Scientist: The target is an Immunity protein 30 domain-containing protein from Burkholderiales: MTKTVEDALRGLDDTIARQGLRAVRDVETSISEVMQFADAKCVVPLLLHLDDAAPYDETMFSLIHAAESFDDATYVRSLLDVLPKLVQVAPKWASIALMRVLNNASSKAALVQALSTASPDAKHAVTWLCEKINERSASFIEKTLAVSLAAKS

The starting binder is an antibody Fv: VH: QVQLVQSGAEVKKPGSSVKVSCKASGYTFTNYIISWVRQAPGQGLEYLGYIDPDSGSTNYNDKFKGRVTITADKSTSTAYMELSSLRSEDTAVYYCARLVDDYDYEYHPVWGQGTMVTVSS VL: DVVMTQSPLSLPVTLGQPASISCRSSQSLEAEFFGANLYWFQQRPGQSPRRLIYKASTRDSGVPDRFSGSGSGTDFTLKISRVEAEDVGVYYCMQGKYLPETFGQGTKLEIK

Predicted starting complex, target first:
Amino acid sequence: MTKTVEDALRGLDDTIARQGLRAVRDVETSISEVMQFADAKCVVPLLLHLDDAAPYDETMFSLIHAAESFDDATYVRSLLDVLPKLVQVAPKWASIALMRVLNNASSKAALVQALSTASPDAKHAVTWLCEKINERSASFIEKTLAVSLAAKS
Amino acid sequence: QVQLVQSGAEVKKPGSSVKVSCKASGYTFTNYIISWVRQAPGQGLEYLGYIDPDSGSTNYNDKFKGRVTITADKSTSTAYMELSSLRSEDTAVYYCARLVDDYDYEYHPVWGQGTMVTVSS
Amino acid sequence: DVVMTQSPLSLPVTLGQPASISCRSSQSLEAEFFGANLYWFQQRPGQSPRRLIYKASTRDSGVPDRFSGSGSGTDFTLKISRVEAEDVGVYYCMQGKYLPETFGQGTKLEIK
Repeated sequence: MTKTVEDALRGLDDTIARQGLRAVRDVETSISEVMQFADAKCVVPLLLHLDDAAPYDETMFSLIHAAESFDDATYVRSLLDVLPKLVQVAPKWASIALMRVLNNASSKAALVQALSTASPDAKHAVTWLCEKINERSASFIEKTLAVSLAAKS
Repeated sequence: QVQLVQSGAEVKKPGSSVKVSCKASGYTFTNYIISWVRQAPGQGLEYLGYIDPDSGSTNYNDKFKGRVTITADKSTSTAYMELSSLRSEDTAVYYCARLVDDYDYEYHPVWGQGTMVTVSS
Repeated sequence: DVVMTQSPLSLPVTLGQPASISCRSSQSLEAEFFGANLYWFQQRPGQSPRRLIYKASTRDSGVPDRFSGSGSGTDFTLKISRVEAEDVGVYYCMQGKYLPETFGQGTKLEIK
């Protein structure tokens, strides 16, 4: 019986631990149960399930879409909080999450603004990810410029 | 549904200019670059340039530098490619396309239907 | 500009037989964590190109599993395990790592 967002998050943890990320339908059901509480405290725990070894991109995008469903300021603050760890455990999906912010004008503006008060570790993570994104595709160089400048200030 | 719809075929004389439009629908126009590619009869694909509709930044293939201008109108979700000083070897089908998919496996690359530009005297 | 070189440029194949197309780039297309930024497109006669493969080996949605991509670094291959009549057309590799994006010359696949 799920009474709190913390209970739902433990349910998601249990689903992943027992069945793995290949159990797409059960993982998505557990995410949906977390999202019924509409509590932004779930954003960091959801993103910490990102895994570069995951067998299906579908479950990774379900985690990201759930996290992104909150307002931009809330989402980008939580993203900045988690990125220092994410770059170590899931650098590919950390990069993809950031690329999705860069491709949305509203969330990109929120990120640039949030970087002015971000921790040094978050700024370093963002700078490093922007470099990796630009190495992957030169078409992102213009999109990362404002974010990289804000992270260096 | 995601679509890129191009303007109709053009017949032009050498030395004139052509401007091809590319109207986007079904997605957020400013989120993705629009590339322009051409294909002469019986030949391969040749890159012309791109525009980032958000910033207006462009990149051009050096082969066409000085003759190609790519623009975008955010209010109509339309990109434009203008090629000046036309020559007979510019006769080709011109495509706009959204080619790069770095993060969303549900988002397919999209090509316009192509615009035949014929340059003849 | 990154030069993309395809081989062969013309590929006649008997129905039901395999086909293999090589693509070589003048620079590595690898990026850390992402693999190679290499695409394969199919252009059927009279149609716009259609993406088959991205990230060198990932099939696009709706692409039959007889199509497979492989390779890394500068050397890439598109394979068709059993050629069907609908596979007639021109196949292009494209790199997306560097600007401008560049295409191979194309490989025209025909049924013998």

Where do they meet?

Colleague: On a mostly helical surface. CDR-H3 and CDR-L1 cover the target's I96, M99 and R136, while CDR-H1, CDR-H2 and CDR-L3 reach the stretch from A138 to K143. H: and L: mark the binder's heavy and light chains, each numbered sequentially, and unprefixed residues are the target's. Every structure and binding outcome here is computed, not measured.

Scientist: Is L:F34L with L:N37S an upgrade?

Colleague: No, more of a predicted sidegrade, so neither swap stays. In CDR-L1, leucine keeps the ring's contacts with S95, M99 and R136 but misses K92. Serine loses asparagine's hydrogen bonds to R136, while L:G35 and L:Y39 form new ones, which may compensate.

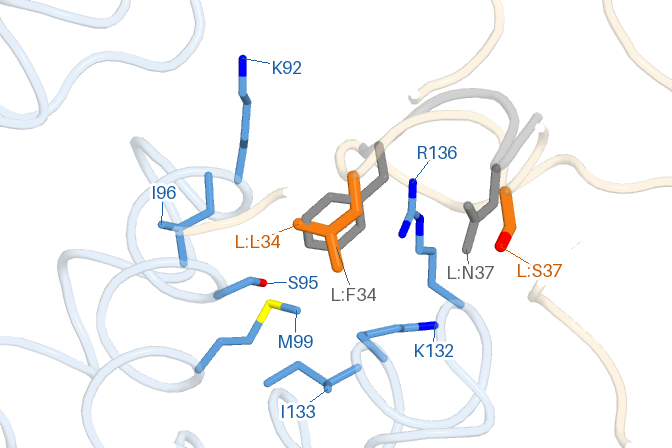
L:F34L and L:N37S near S95, M99 and R136, with old side chains gray, new ones orange and target residues blue. Here and below, any dashes link polar atoms that lie close in one sampled model; the description keeps to bonds found in a majority of the models.

Scientist: Is the variant with H:N31D, H:S57G, H:V100L and H:Y105P an improvement or a regression?

Colleague: A predicted improvement, making it the best design so far. The CDR-H1 aspartate trades a hydrogen bond to the N103 backbone for one to the A105 backbone. Glycine gives up a hydrogen bond to E142, but H:Y50 now lies against S139 and E142. In CDR-H3, leucine just reaches S139, and proline keeps F61 while leaving E58. No single swap can take the credit.

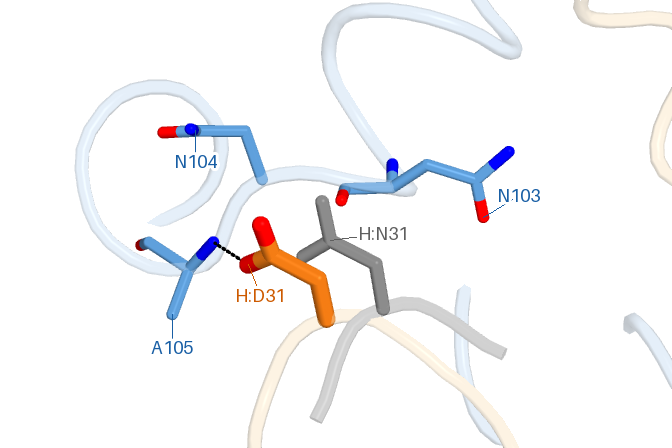
H:N31D beside N103, N104 and A105.

Scientist: Does adding H:Y32E, H:S55N, H:D102M and L:E32K make it hold on more tightly?

Colleague: Seemingly not; its predicted grip loosens sharply, and no reliable pose emerges. Beforehand, H:D102 hydrogen-bonds to N103 and L:E32 forms a salt bridge with K132, while the other two only graze K143 and E142. Removing a polar partner and facing K132 with another lysine could both hurt.

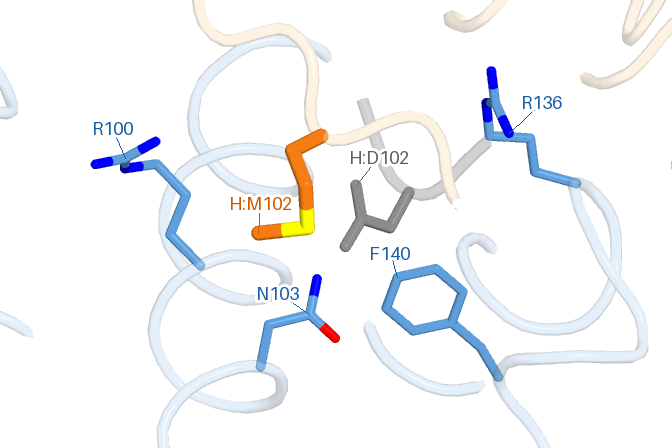
H:D102M with R100, N103 and R136.

Scientist: Is H:S55D with H:L100P an upgrade?

Colleague: No, a predicted downgrade. In CDR-H2, aspartate puts a negative charge near E142, where serine is neutral. Proline loses leucine's light touch on S139, and H:D31 and H:I33 lose contacts with K143. Repulsion, a reshaped loop or both may be responsible.

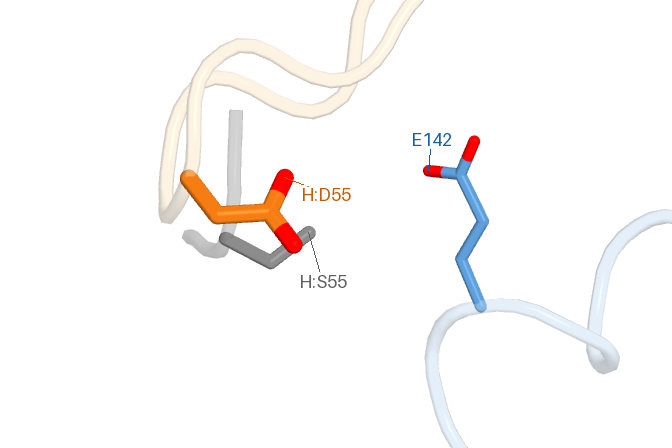
H:S55D next to E142.

Scientist: Are H:Y103M and L:K97V an improvement or a regression?

Colleague: A large predicted regression, with no trustworthy pose. In the best design so far, H:Y103 rests on I96, M99 and R136, and flexible methionine may replace that broad ring poorly. L:K97 bonds to A138 backbone to backbone, so any harm from valine might come through the shape of CDR-L3.

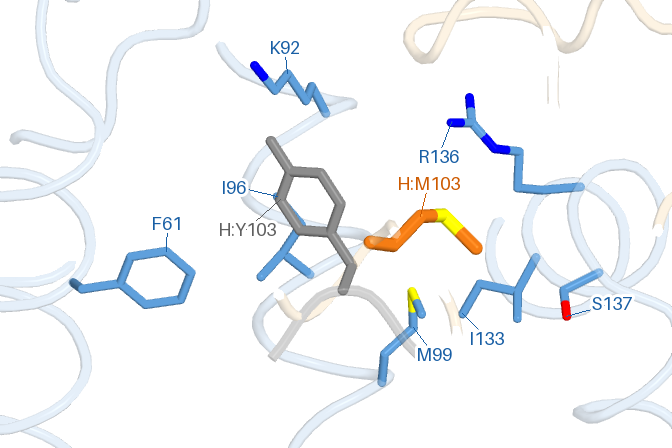
H:Y103M among I96, M99 and R136.

Scientist: Does the variant with L:K97Y and L:L99H hold on more tightly?

Colleague: Seemingly not; its modelled grip is far looser and its placement uncertain. Before these CDR-L3 swaps, L:K97 makes that backbone bond and L:L99 lies against A138 and S139. Two rigid rings may fit badly so close to the helix.

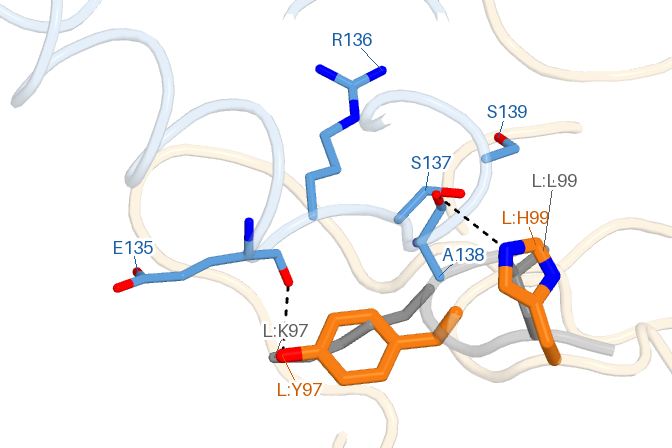
L:K97Y and L:L99H near A138 and S139.

Scientist: Is L:F34L with L:T58K an upgrade?

Colleague: Yes, a predicted upgrade, and both carry forward. Leucine keeps S95, M99 and R136 and adds I96, while its backbone and that of L:G35 hydrogen-bond to R136. The smaller hydrophobic side chain may let the loop settle better. The CDR-L2 lysine has no stable contact here, but leucine brings no gain when paired with L:N37S earlier, so I can't credit it alone.

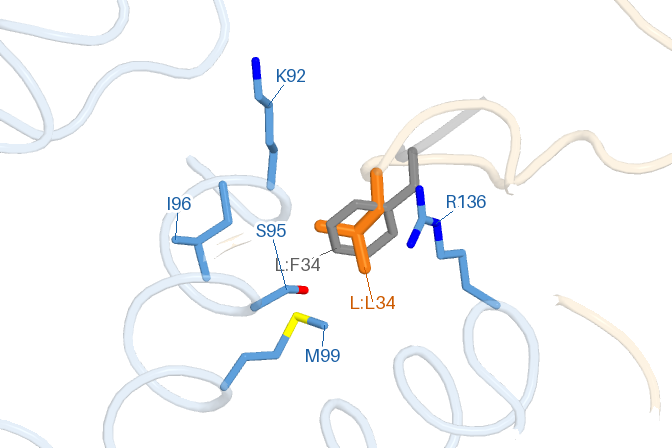
L:F34L against S95, I96, M99 and R136.

Scientist: Are L:A31E and L:G35W an improvement or a regression?

Colleague: A steep computed regression, without a dependable pose. Both small CDR-L1 residues originally sit against R136, glycine through its backbone. Tryptophan may crowd that turn, and an acid near arginine helps only if it has room to pair.

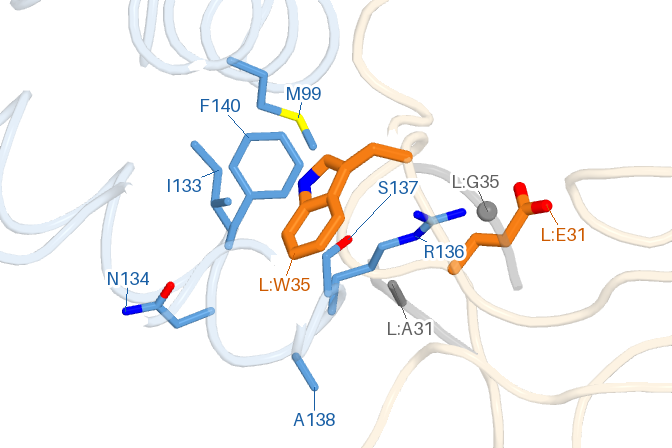
L:G35W and L:A31E near I133 and R136, with the variant laid onto the earlier design's pose.

Scientist: Does the variant with H:Y103F and L:N37S hold on more tightly?

Colleague: Seemingly yes, by prediction, and it becomes the best design so far. Phenylalanine keeps I96 and M99 and adds R136, so a ring without the hydroxyl may suit this greasy patch. Serine preserves asparagine's hydrogen bond to the R136 backbone. H:L100 also gains F140, although H:D102 loses its salt bridge with R136.

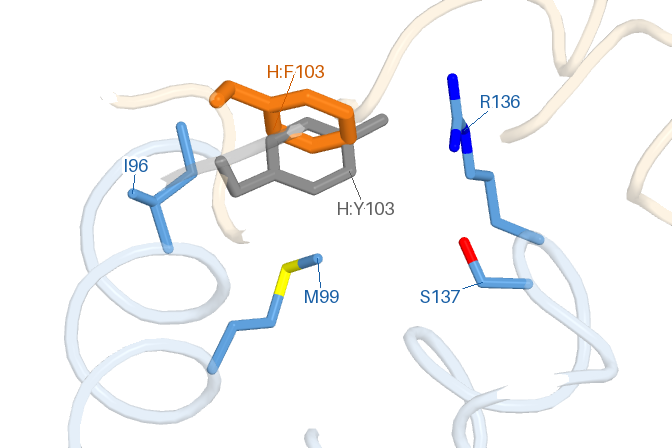
H:Y103F beside I96, M99 and R136.

Scientist: Is H:D54Y with the reversal H:F103Y an upgrade?

Colleague: No, a modelled downgrade. In CDR-H2, tyrosine touches A105 and K108 but sacrifices aspartate's salt bridge to K108. The restored H:Y103 leaves I96 and R136 for R100 and a hydrogen bond with N103. Losing either the charge pair or the hydrophobic fit could explain it.

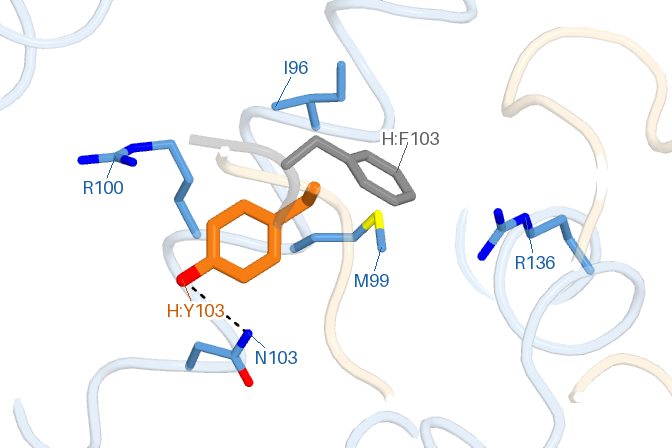
H:F103Y with I96, M99, R100 and N103.

Scientist: Are H:T58R and L:K55N an improvement or a regression?

Colleague: Neither; the variant is predicted to perform on par and isn't kept. Asparagine removes a positive charge near K92 and hydrogen-bonds to R136, while arginine, like threonine, only brushes E142. Lost packing on M99, F140 and K143 may cancel any benefit.

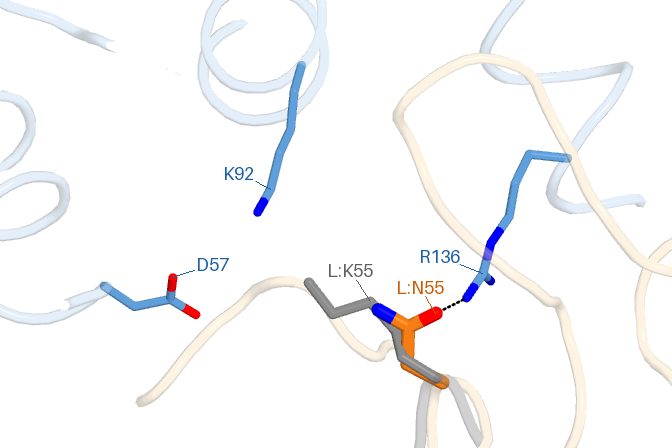
L:K55N near D57, K92 and R136.

Scientist: Do L:L34W and L:S37V tighten the hold?

Colleague: Seemingly not; the computed grip loosens greatly. Tryptophan reaches K92 but loses leucine's contact with I133, suggesting that it sits less deeply. Valine still touches R136 but has no hydroxyl, and the hydrogen bond to that backbone disappears. Farther away, H:Y50 loses its bond to A138.

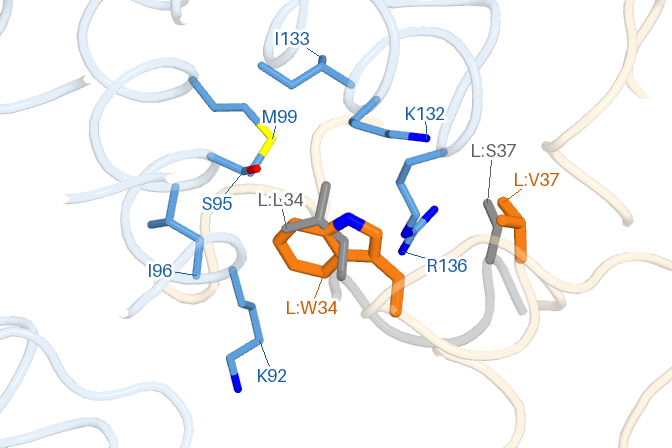
L:L34W and L:S37V among K92, I133 and R136.

Scientist: Is H:Y50S with L:L34Q an upgrade?

Colleague: No, a predicted downgrade. H:Y50 hydrogen-bonds to the A138 backbone and covers S139 and E142, all of which the short serine loses. Glutamine bonds to S95 and the K92 backbone but abandons leucine's packing, including I96, M99 and I133. The new polar bonds apparently don't repay those combined losses.

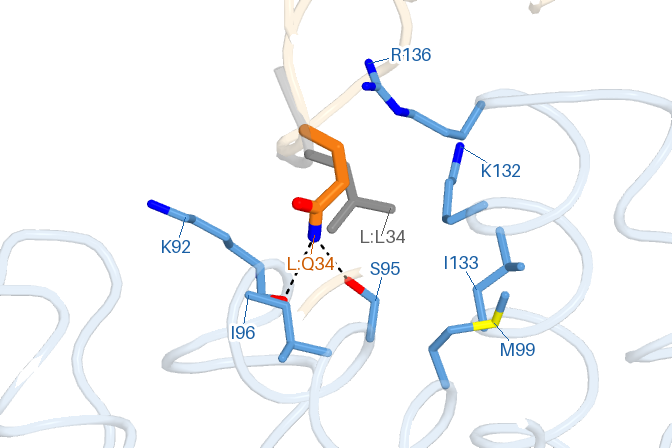
L:L34Q near K92, S95, I96 and M99.

Scientist: Is the variant with H:D31H, H:T58N, H:L100D and L:K97Y an improvement or a regression?

Colleague: A large predicted regression. Histidine loses the hydrogen bond to the A105 backbone, and aspartate gives up leucine's packing on S139 and F140, perhaps leaving a charge poorly solvated. Asparagine remains marginal at E142. Tyrosine gains contacts with E135 and R136, but they don't rescue the combination.

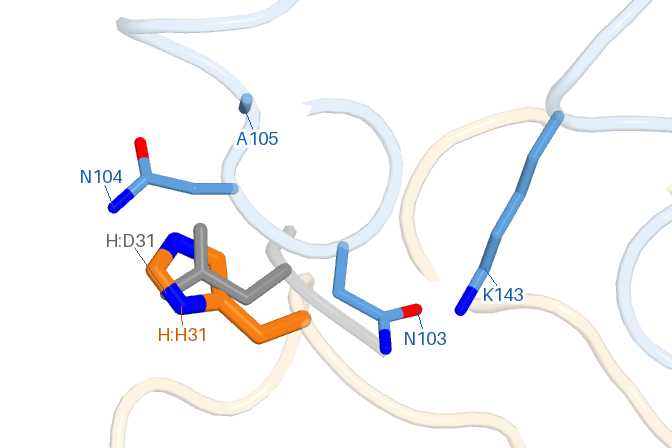
H:D31H beside N103, N104, A105 and K143.

Scientist: Does the variant with H:L100I and L:K58T hold on more tightly?

Colleague: Seemingly not; its predicted grip stays similar, so the best design so far stands. Isoleucine keeps S139 but loses F140, and threonine removes the salt bridge that L:K58 by now makes with D57. Neither contact appears essential.

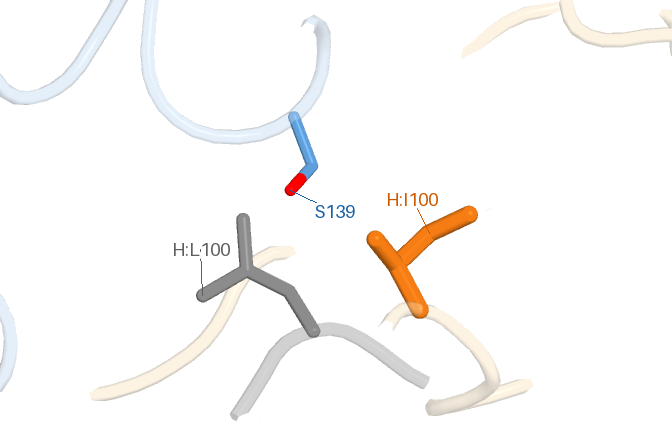
H:L100I at S139, with the old binder laid onto the new pose.

Scientist: Is combining H:Y32F, H:D104I, L:A31I and L:S37R an upgrade?

Colleague: No, a severe predicted downgrade, with no credible pose to inspect. H:D104 normally touches F61, hydrogen-bonds to H65 and pairs with R100, and isoleucine can't supply those polar bonds. Both light-chain swaps add bulk beside R136, arginine with a like charge too. H:Y32F, at N103, looks milder, but the effects can't be separated.

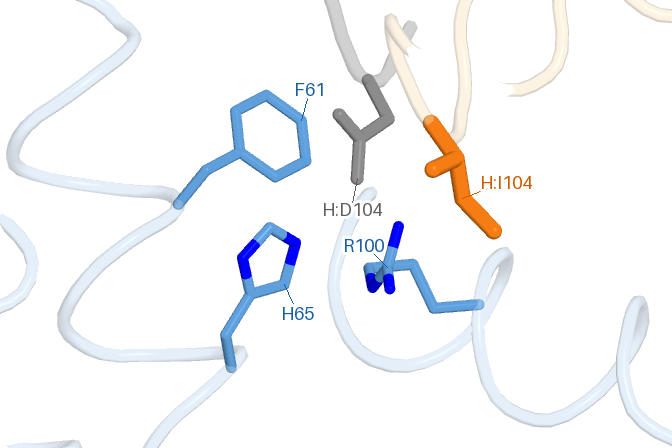
H:D104I near F61, H65 and R100, with the variant laid onto the earlier design's pose.

Scientist: Which design comes out best overall?

Colleague: The one carrying H:N31D, H:S57G, H:V100L, H:Y103F, H:Y105P, L:F34L, L:N37S and L:T58K, which is predicted to bind far better than the start: VH: QVQLVQSGAEVKKPGSSVKVSCKASGYTFTDYIISWVRQAPGQGLEYLGYIDPDSGGTNYNDKFKGRVTITADKSTSTAYMELSSLRSEDTAVYYCARLLDDFDPEYHPVWGQGTMVTVSS VL: DVVMTQSPLSLPVTLGQPASISCRSSQSLEAEFLGASLYWFQQRPGQSPRRLIYKASKRDSGVPDRFSGSGSGTDFTLKISRVEAEDVGVYYCMQGKYLPETFGQGTKLEIK

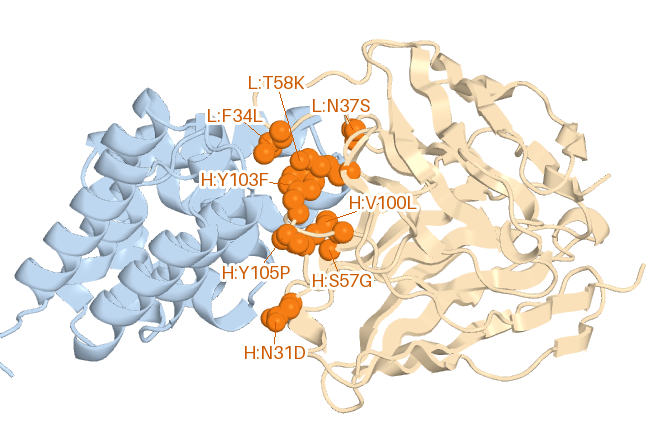
The final complex, with the target pale blue, the binder pale orange and side chains that differ from the start as orange spheres.

Scientist: So what does this target want from a binder?

Colleague: The predictions favor hydrophobic side chains over I96 and M99, with leucine at L:34 and phenylalanine at H:103. Around R136 they favor a compact CDR-L1, with small residues at L:31 and L:35 and a small hydrogen-bonding one at L:37. Along A138 to E142, they favor tyrosine at H:50, leucine at L:99 and either leucine or isoleucine at H:100.

Acids suit the surrounding basic residues: H:D52 and H:D54 face K108, H:D102 and H:D104 face R100, and L:E32 faces K132. Since the swaps come in groups, each preference is an inference. On that basis, avoid removing those acids, adding one beside E142, crowding R136, or trading the central hydrophobic packing for polar contacts.